Antibody Fv variants against a ShlB/FhaC/HecB family protein

The target is a ShlB/FhaC/HecB family hemolysin secretion/activation protein from Pseudomonas syringae group genomosp. 2.

Target sequence: PVYPHPRGGPPAARLSLEGGRAALRIAADRDQDAQSAGVEGGFAALGVELRRDQVLAPALYLRGRFASQLAFNNLASSQQFSLGGPYGVRGYPVNEGSGDSGALMQLELHSLLPMLGIANLDGYAFFDAGVTRQHQTPWRGWDTAGSGRNTYPLYASGVGLAWTHTRGFAINGIFAVPLGNNPGGTRSDQDQDGGSTGPRVWLTASQSF

Starting Fv, with heavy chain (HC) and light chain (LC) each numbered sequentially: VH: QVQLQESGPGLVKPSETLSLTCTVSGFSISDYYWHWVRQAPGKGLEWLGVINGNGGIEYNTPFTSRLTISVDTSKNQFSLKLSSVTAADTAVYYCAREDYTTGLHWGQGTLVTVSS VL: EIVLTQSPDFQSVTPKEKVTITCRASQSVYFFLHWYQQKPDQSPKLLIKHASTLASGIPSRFSGSGSGTDFTLTINSLEAEDAATYYCQQALLWPLTFGQGTKLEIK

The two are predicted to dock like this:
Amino acid sequence: PVYPHPRGGPPAARLSLEGGRAALRIAADRDQDAQSAGVEGGFAALGVELRRDQVLAPALYLRGRFASQLAFNNLASSQQFSLGGPYGVRGYPVNEGSGDSGALMQLELHSLLPMLGIANLDGYAFFDAGVTRQHQTPWRGWDTAGSGRNTYPLYASGVGLAWTHTRGFAINGIFAVPLGNNPGGTRSDQDQDGGSTGPRVWLTASQSF
Amino acid sequence: QVQLQESGPGLVKPSETLSLTCTVSGFSISDYYWHWVRQAPGKGLEWLGVINGNGGIEYNTPFTSRLTISVDTSKNQFSLKLSSVTAADTAVYYCAREDYTTGLHWGQGTLVTVSS
Amino acid sequence: EIVLTQSPDFQSVTPKEKVTITCRASQSVYFFLHWYQQKPDQSPKLLIKHASTLASGIPSRFSGSGSGTDFTLTINSLEAEDAATYYCQQALLWPLTFGQGTKLEIK
């Protein structure tokens, strides 16, 4: 494949319902779970993902992504909706604002940049917004980070460069800044990974067939 | 090798519909922009419209009421229909492939004459 | 609609000379301008993309320059096979538009 389709590629929608059982194999883990999130046993969550590219002019297109998860019960961390990171709200670290339920919106404005002398180079500016509900049903002692907020938004904006090789290999460089304070931050006003709130750089690579 | 081949009737009567098909080989129709451009004998190039493999379309303004461009992904083809033709529609019709906005790669062209 | 005006309409040129063709846009198209070569009874062939980038397989005697509203196609040391009509095309806005063409003949 060649460069992505900038003109109104088909909208994609996915609706999913996930369920199963979380099992904790040792008694100490079960006792801790019962006193906290209560994730052992059955679980269910509904997911939605929407994507659309809208061409505005021959060299200019708008890309939108929406993803959300609604949990019906508290979830184990492996089942939680991830909000921060290079595929989420890009001004925050991976798993910042992870929760049982949440929503993410990414909006990007893309243009080809032929004046830079690099073939197949695409530049974009973006805005990311997300909201998290960390625990579907908070319990006594739930707030180990000390923020006081189970439900809160994250925002970011930035720019990126995408380079695509003719055989579907792509490299994507992202510079992102968080917008505003982190409502889920620690008592020392840090992101949940312990780092300072501030600009982030991501470098990603992917291969399509 | 010919990667884009226009086909269709070379003669069309006035007031009827001109219909052409471009057959694509070596490329997946869903991966590119697909254009139609025409050239009246001895004249310059006139862009008619574009479609991507997923049905997104733009037409040149004078043709919006008469022109239909469509894609058939199962046959790897895209098509042109121009209704209510007159002698002014006599031209060589070209199909073309474009990767994003990097310029057109043209088929061989087919002459369509509008005459009674 | 962006109008492209080429100059000259026609030029008769001696082999090995330098040829310059201009294209002027009615509004800025930044770098989104392409050049095509069309030999008699043939389809157009892409020469230059985005004002200055040579298309694959095009001899280095062809070059393009300019940005905004004023663009130039240059043929250094004209060859006999370069006798053709040359078109500029803007790629900034729908509808795509072409210049009226410049016909080059060999003396």
């Amino acid at each position: 494949p060649v460069y992505p389709h900038p003109r109104g590629g088909p909208p994609a929608a996915r609706l999913s319902l996930e369920g199963g059982r979380a099992a904790l194999r040792i008694a100490a883990d079960r006792d801790q779970d019962a006193q906290s999130a209560g994730v052992e046993g059955g679980f269910a969550a509904l997911g939605v993902e929407l994507r659309r590219d809208q061409v505005l002019a021959p060299a200019l297109y708008l890309r939108g992504r929406f993803a959300s998860q609604l949990a019906f019960n508290n979830l184990a961390s492996s089942q939680q909706f991830s909000l921060g990171g290079p595929y989420g709200v890009r001004g925050y670290p991976v798993n910042e604002g992870s929760g049982d339920s949440g929503a993410l919106m990414q909006l990007e404005l893309h243009s080809l940049l032929p004046m830079l002398g690099i073939a197949n180079l695409d530049g974009y500016a973006f805005f990311d917004a997300g909201v998290t509900r960390q625990h579907q049903t908070p319990w006594r002692g739930w707030d180990t980070a000390g923020s006081g907020r189970n439900t809160y938004p994250l925002y970011a904006s930035g720019v990126g460069l995408a380079w695509t090789h003719t055989r579907g290999f792509a490299i994507n460089g992202i510079f992102a800044v968080p917008l505003g304070n982190n409502p889920g931050g620690t008592r020392s006003d840090q992101d949940q990974d312990g780092g300072s709130t501030g600009p982030r750089v991501w470098l990603t690579a992917s291969q399509s067939f | 090798q010919v990667q884009l081949q226009e086909s269709g009737p070379g003669l069309v009567k006035p007031s009827e519909t001109l219909s052409l098909t471009c057959t694509v080989s070596g490329f997946s129709i869903s991966d590119y922009y697909w254009h139609w451009v025409r050239q009246a004998p001895g004249k310059g190039l006139e862009w008619l419209g574009v479609i991507n493999g997923n049905g997104g379309i733009e037409y040149n303004t004078p043709f919006t009421s008469r022109l239909t461009i469509s894609v058939d992904t199962s046959k790897n083809q895209f098509s042109l229909k121009l209704s209510s033709v007159t002698a002014a529609d006599t031209a060589v019709y070209y199909c073309a492939r474009e990767d994003y906005t990097t310029g057109l790669h043209w088929g061989q062209g087919t002459l369509v004459t509008v005459s009674s | 609609e962006i109008v492209l005006t080429q100059s000259p309409d026609f030029q008769s040129v001696t082999p090995k000379e330098k040829v310059t063709i201009t294209c002027r846009a009615s509004q800025s198209v930044y770098f989104f301008l392409h050049w095509y070569q069309q030999k008699p009874d043939q389809s157009p062939k892409l020469l230059i993309k985005h004002a200055s980038t040579l298309a694959s397989g095009i001899p280095s005697r062809f070059s393009g320059s300019g940005s905004g509203t004023d663009f130039t196609l240059t043929i250094n040391s004209l060859e006999a096979e370069d006798a053709a009509t040359y078109y500029c095309q803007q790629a900034l806005l729908w509808p795509l538009t072409f210049g009226q063409g410049t016909k080059l003949e060999i003396k």

All structures and binding effects described here are computed, not measured.

Trial 1. By the model's reckoning, the HC Tyr100→Arg variant is a stronger binder than the starting design. In CDR-H3, the tyrosine lies against target Pro6, Ala59, Tyr61 and Leu112 and hydrogen-bonds to the Ala59 backbone. Arginine keeps only the Tyr61 and Leu112 contacts but adds a salt bridge to target Asp122. Its long aliphatic stem probably stands in for the ring while its charged tip pairs with the carboxylate. This variant becomes the incumbent.

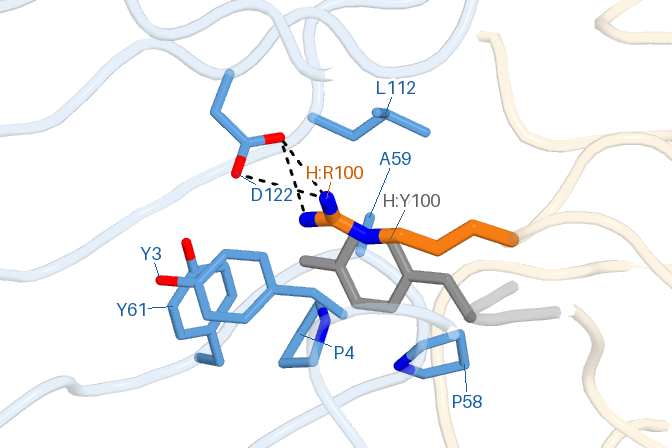
HC Tyr100→Arg, with the old side chain in gray, the new one in orange and target residues, including Ala59, Tyr61, Leu112 and Asp122, in blue. Here and below, any dashes link polar atoms that lie close in one sampled model; the text goes by what most predictions agree on, which may be fewer bonds.

Trial 2. Following HC Ser30→Gly, predicted affinity stays at about the incumbent's level. Neither residue makes lasting contact with the target from this CDR-H1 position, so the serine side chain seems dispensable. The change is not kept.

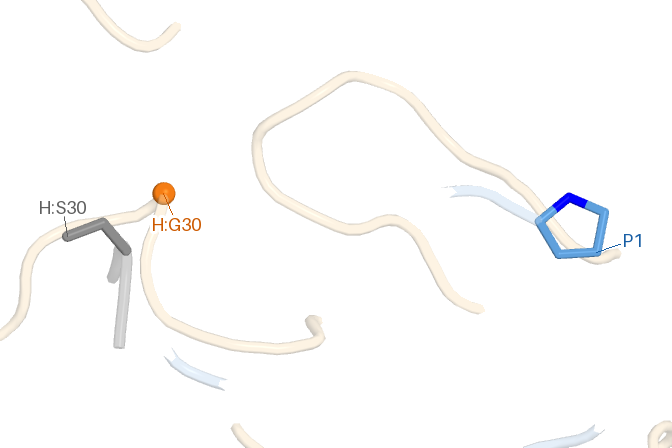
HC Ser30→Gly, shown with target Pro1.

Trial 3. The change modeled here is HC Gly56→Phe, and it appears to enhance binding. The CDR-H2 glycine only grazes target Arg7, whereas phenylalanine rests against Val55 in a target strand. Covering that nonpolar side chain is a plausible source of the gain, although the Fv also repositions and HC Asn54 picks up target Gly8. The change joins HC Arg100 in the incumbent.

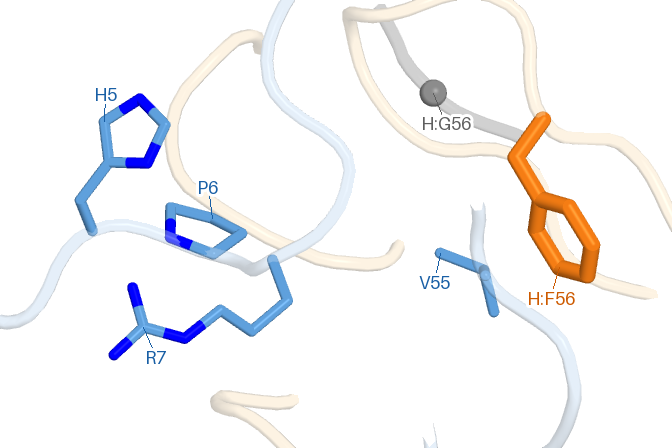
HC Gly56→Phe, with target His5, Pro6, Arg7 and Val55.

Trial 4. For HC Asn54→Ile, we would expect binding on par with the incumbent's. Both CDR-H2 residues lie along the target loop at Gly8, Gly9 and Pro10, but isoleucine loses the asparagine's hydrogen bond to the Gly8 backbone. Elsewhere, HC Asp99 gains a salt bridge to target Arg7. These effects may cancel, or both may be small. Asparagine stays.

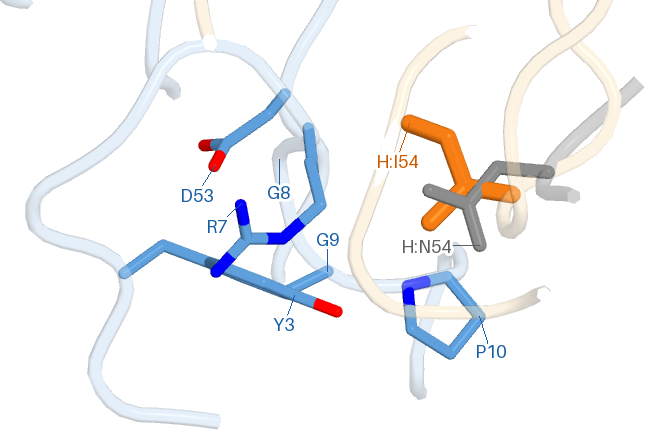
HC Asn54→Ile, with target residues including Arg7, Gly8, Gly9 and Pro10.

Trial 5. Here LC Phe32→Val sharply lowers predicted binding. In the incumbent, this CDR-L1 ring sits against target Ala59 and Pro114. The variant cannot be placed reliably on the target, so its contacts are unknown. A short, branched valine probably cannot span the nonpolar surface that the ring covers. Phenylalanine is retained.

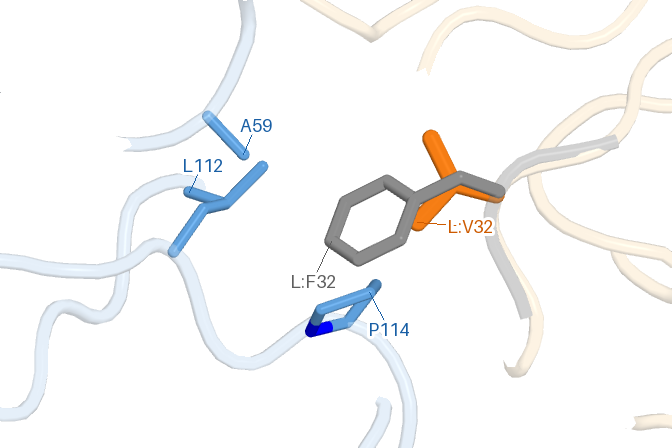
LC Phe32→Val, overlaid on the incumbent's pose, with target Ala59, Leu112 and Pro114.

Trial 6. LC Leu92→Asp is predicted to leave the Fv neither more nor less potent at binding. Leucine and aspartate alike only skim target Ala57 and Pro58. This CDR-L3 position seems too peripheral for a new charge to matter, and the incumbent stands.

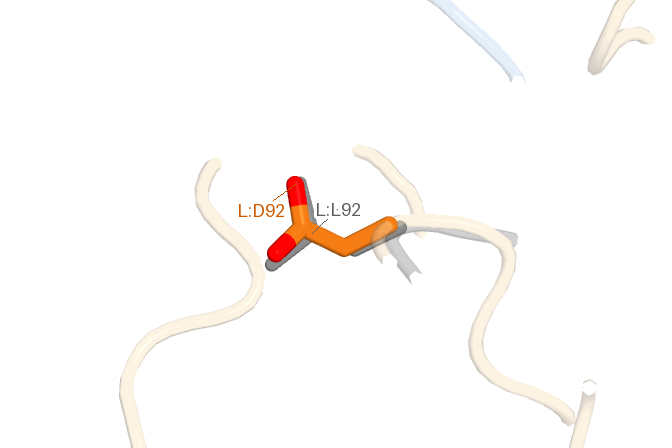
LC Leu92→Asp, with no target residue near enough to draw.

Trial 7. By the model's reckoning, the HC Arg100→Leu variant is a far weaker binder than the incumbent. At this stage arginine contacts target Tyr61 and Leu112, pairs with Asp122 and hydrogen-bonds to the Ala59 backbone. Leucine keeps Leu112 and reaches target Pro58 but gives up the rest, while HC Asn54 loses its packing against target Gly8. Nonpolar contact alone appears to be a poor substitute for arginine's reach and polar interactions. Arginine stays.

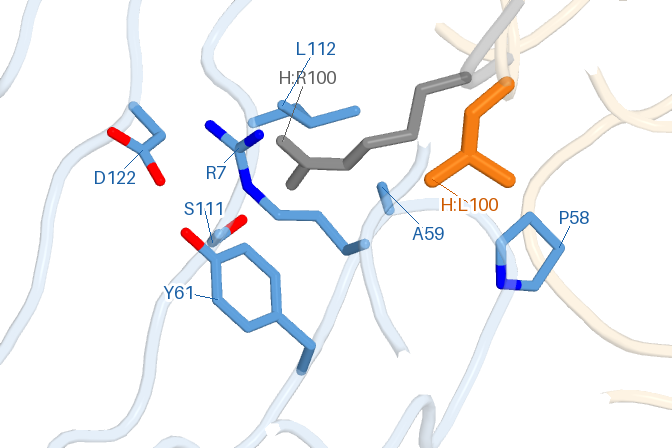
HC Arg100→Leu, with target residues including Pro58, Ala59, Tyr61, Leu112 and Asp122.

Trial 8. Following HC Tyr33→Phe, computed affinity is maintained. The incumbent's CDR-H1 tyrosine only brushes target Val55, while phenylalanine settles against both Val55 and Pro6. Meanwhile, HC Arg100 loses its hydrogen bond to target Ala59, which may offset the closer fit. The hydroxyl seems unnecessary, but the change is not adopted.

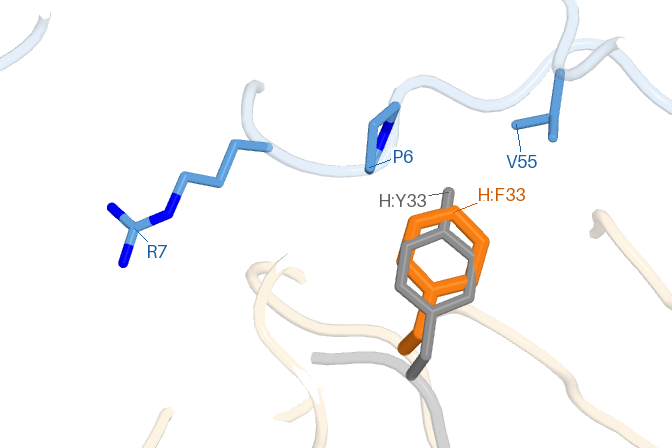
HC Tyr33→Phe, with target Pro6, Arg7 and Val55.

Trial 9. The modeled change is HC Phe56→Tyr, and it appears to leave binding unaffected. Either ring lies against target Val55, which suggests that the ring supplies the useful contact and the hydroxyl adds little. The incumbent keeps phenylalanine.

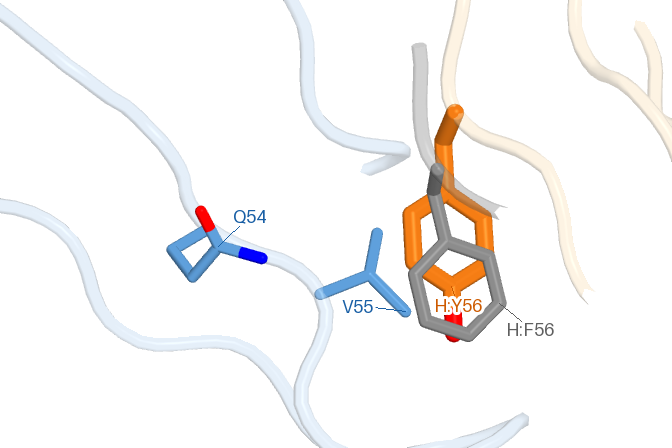
HC Phe56→Tyr, with target Gln54 and Val55.

Trial 10. For HC Asp31→Tyr, we would expect binding much like the incumbent's. The CDR-H1 aspartate has no consistent partner on the target, whereas tyrosine reaches target Tyr3 and His5. The contacts do not explain why this added packing brings no gain. The change is set aside.

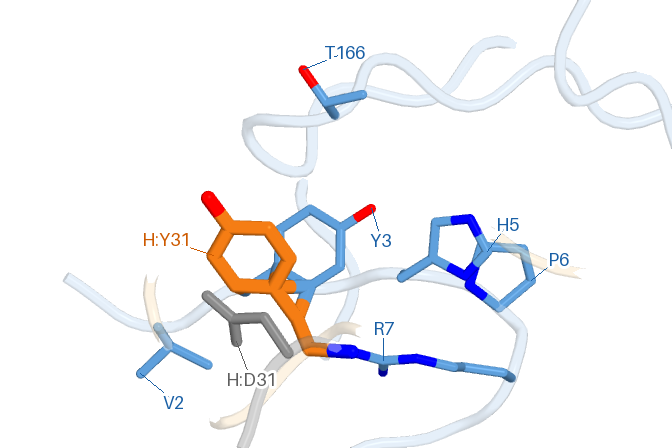
HC Asp31→Tyr, with target residues including Tyr3, His5, Pro6 and Arg7.

Trial 11. Here HC Thr101→Ala raises predicted binding. Both CDR-H3 residues sit against target Pro58 and Ala59. With alanine, neighboring HC Arg100 gains contact with target Pro6, and HC Asn54 loses its packing against target Gly8. A methyl group may suit this nonpolar spot better than a branched side chain bearing a hydroxyl, though the contacts do not settle the cause. The change enters the incumbent alongside HC Phe56 and HC Arg100.

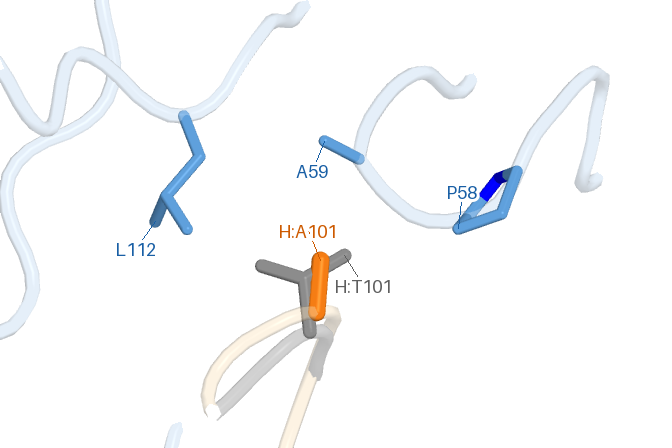
HC Thr101→Ala, with target Pro58, Ala59 and Leu112.

Trial 12. LC Phe31→Leu leaves the Fv's predicted binding potency essentially unchanged. The CDR-L1 phenylalanine meets Met115 in a target helix, and leucine meets both Met115 and Pro114, while HC Arg100 loses contact with target Pro6. An aliphatic side chain seems to serve as well as a ring here. The incumbent stands.

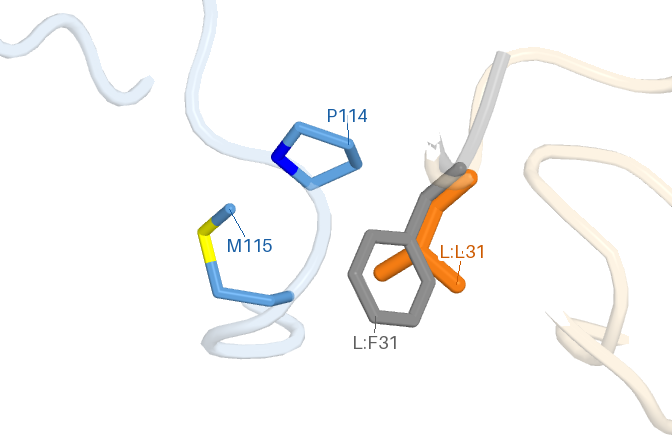
LC Phe31→Leu, with target Pro114 and Met115.

Trial 13. By the model's reckoning, HC Arg100→Leu, now made beside HC Ala101, gives a weaker binder than the incumbent. Arginine's contacts with target Pro6, Tyr61 and Leu112 disappear, along with the salt bridge to Asp122. The Fv sits differently, with the new leucine touching only target Pro58, which LC Leu96 now also reaches. A loss in both backgrounds supports the inference that this site favors a long, positively charged side chain. Arginine is retained.

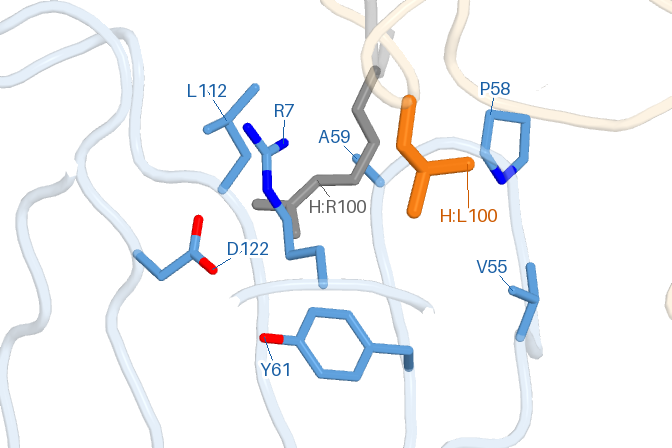
HC Arg100→Leu, with target residues including Val55, Pro58, Tyr61, Leu112 and Asp122.

Trial 14. Following LC Ala91→Ser, predicted affinity holds at the incumbent's level. Both CDR-L3 residues make only glancing contact with target Pro58, and the added hydroxyl apparently finds no partner on the target. Alanine stays.

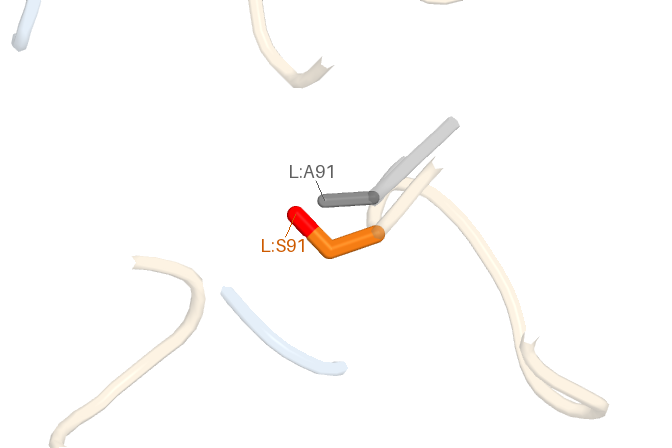
LC Ala91→Ser, with no target residue within drawing range.

Trial 15. What is modeled in this case is HC Glu98→Asp, and it appears to have little effect on binding. Although the position lies in CDR-H3, neither acid engages the target persistently, which may be why shortening the side chain is tolerated. The change is not kept.

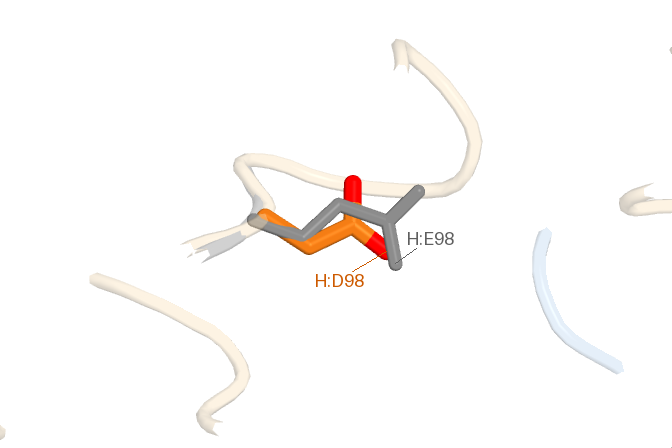
HC Glu98→Asp, with no target residue close enough to show.

Trial 16. For LC Leu93→Phe, we would expect binding comparable to the incumbent's. The CDR-L3 leucine brushes target Ala57 and Pro58, and phenylalanine brushes only Pro58. The larger side chain seems to find no extra surface to cover, and leucine stays.

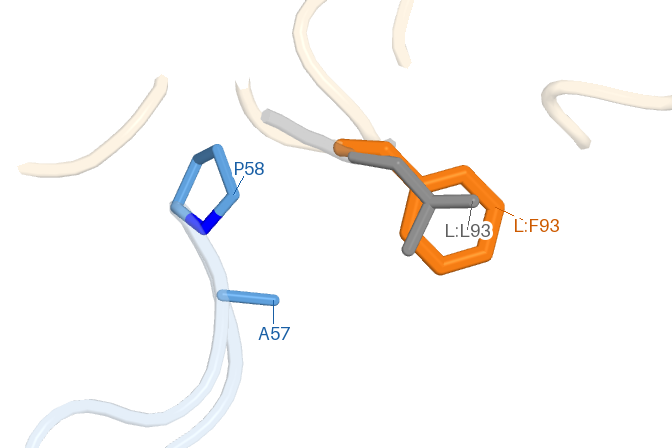
LC Leu93→Phe, with target Ala57 and Pro58.

Trial 17. Here LC Ala91→Gly keeps computed binding steady. Contact with target Pro58 remains marginal, and HC Arg100 loses its contact with target Pro6 at no evident cost. Together with the serine variant, this suggests that small residues are interchangeable at this position. The incumbent is unchanged.

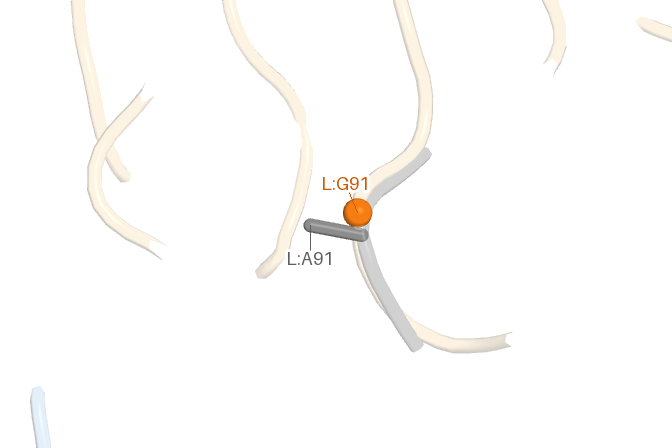
LC Ala91→Gly, with no target residue near enough to appear.

The best design overall carries HC Gly56→Phe, HC Tyr100→Arg and HC Thr101→Ala. It is predicted to bind far better than the starting design, and its interface is modeled with moderate confidence.

Final sequence: VH: QVQLQESGPGLVKPSETLSLTCTVSGFSISDYYWHWVRQAPGKGLEWLGVINGNGFIEYNTPFTSRLTISVDTSKNQFSLKLSSVTAADTAVYYCAREDRATGLHWGQGTLVTVSS VL: EIVLTQSPDFQSVTPKEKVTITCRASQSVYFFLHWYQQKPDQSPKLLIKHASTLASGIPSRFSGSGSGTDFTLTINSLEAEDAATYYCQQALLWPLTFGQGTKLEIK

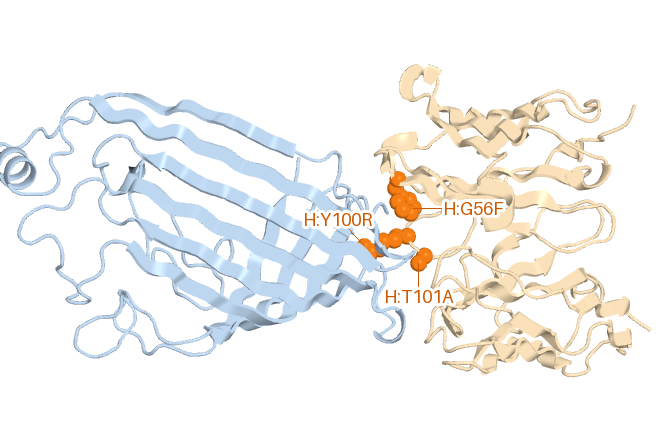
The whole final complex, with the target in pale blue, the Fv in pale orange and the side chains that differ from the start as orange spheres.

The predictions favor a binder that covers a mostly nonpolar, proline-rich surface and supplies a well-placed positive charge. At HC position 100 they favor arginine, which lies along target Tyr61 and Leu112 and pairs with Asp122. Beside it, at HC position 101, alanine suits target Pro58 and Ala59 better than threonine does. Aromatic rings are favored at HC position 56, where phenylalanine or tyrosine covers target Val55, and at LC position 32, where the final design's phenylalanine spans target Ala59, Leu112 and Pro114.

Around these positions the predictions allow some latitude. HC position 33 accepts tyrosine or phenylalanine near target Pro6 and Val55, HC position 54 accepts asparagine or isoleucine along target Gly9 and Pro10, and LC position 31 accepts phenylalanine or leucine against target Met115. LC His50 meets target Pro114, and LC Trp94 meets target Ala57 and Pro58, but neither is varied, so their importance is untested.

The predictions argue most strongly against trading HC Arg100 for leucine or shrinking LC Phe32 to valine. They show no gain from the changes tried at HC positions 30, 31 and 98 or LC positions 91 to 93, even where a larger side chain adds contact with the target.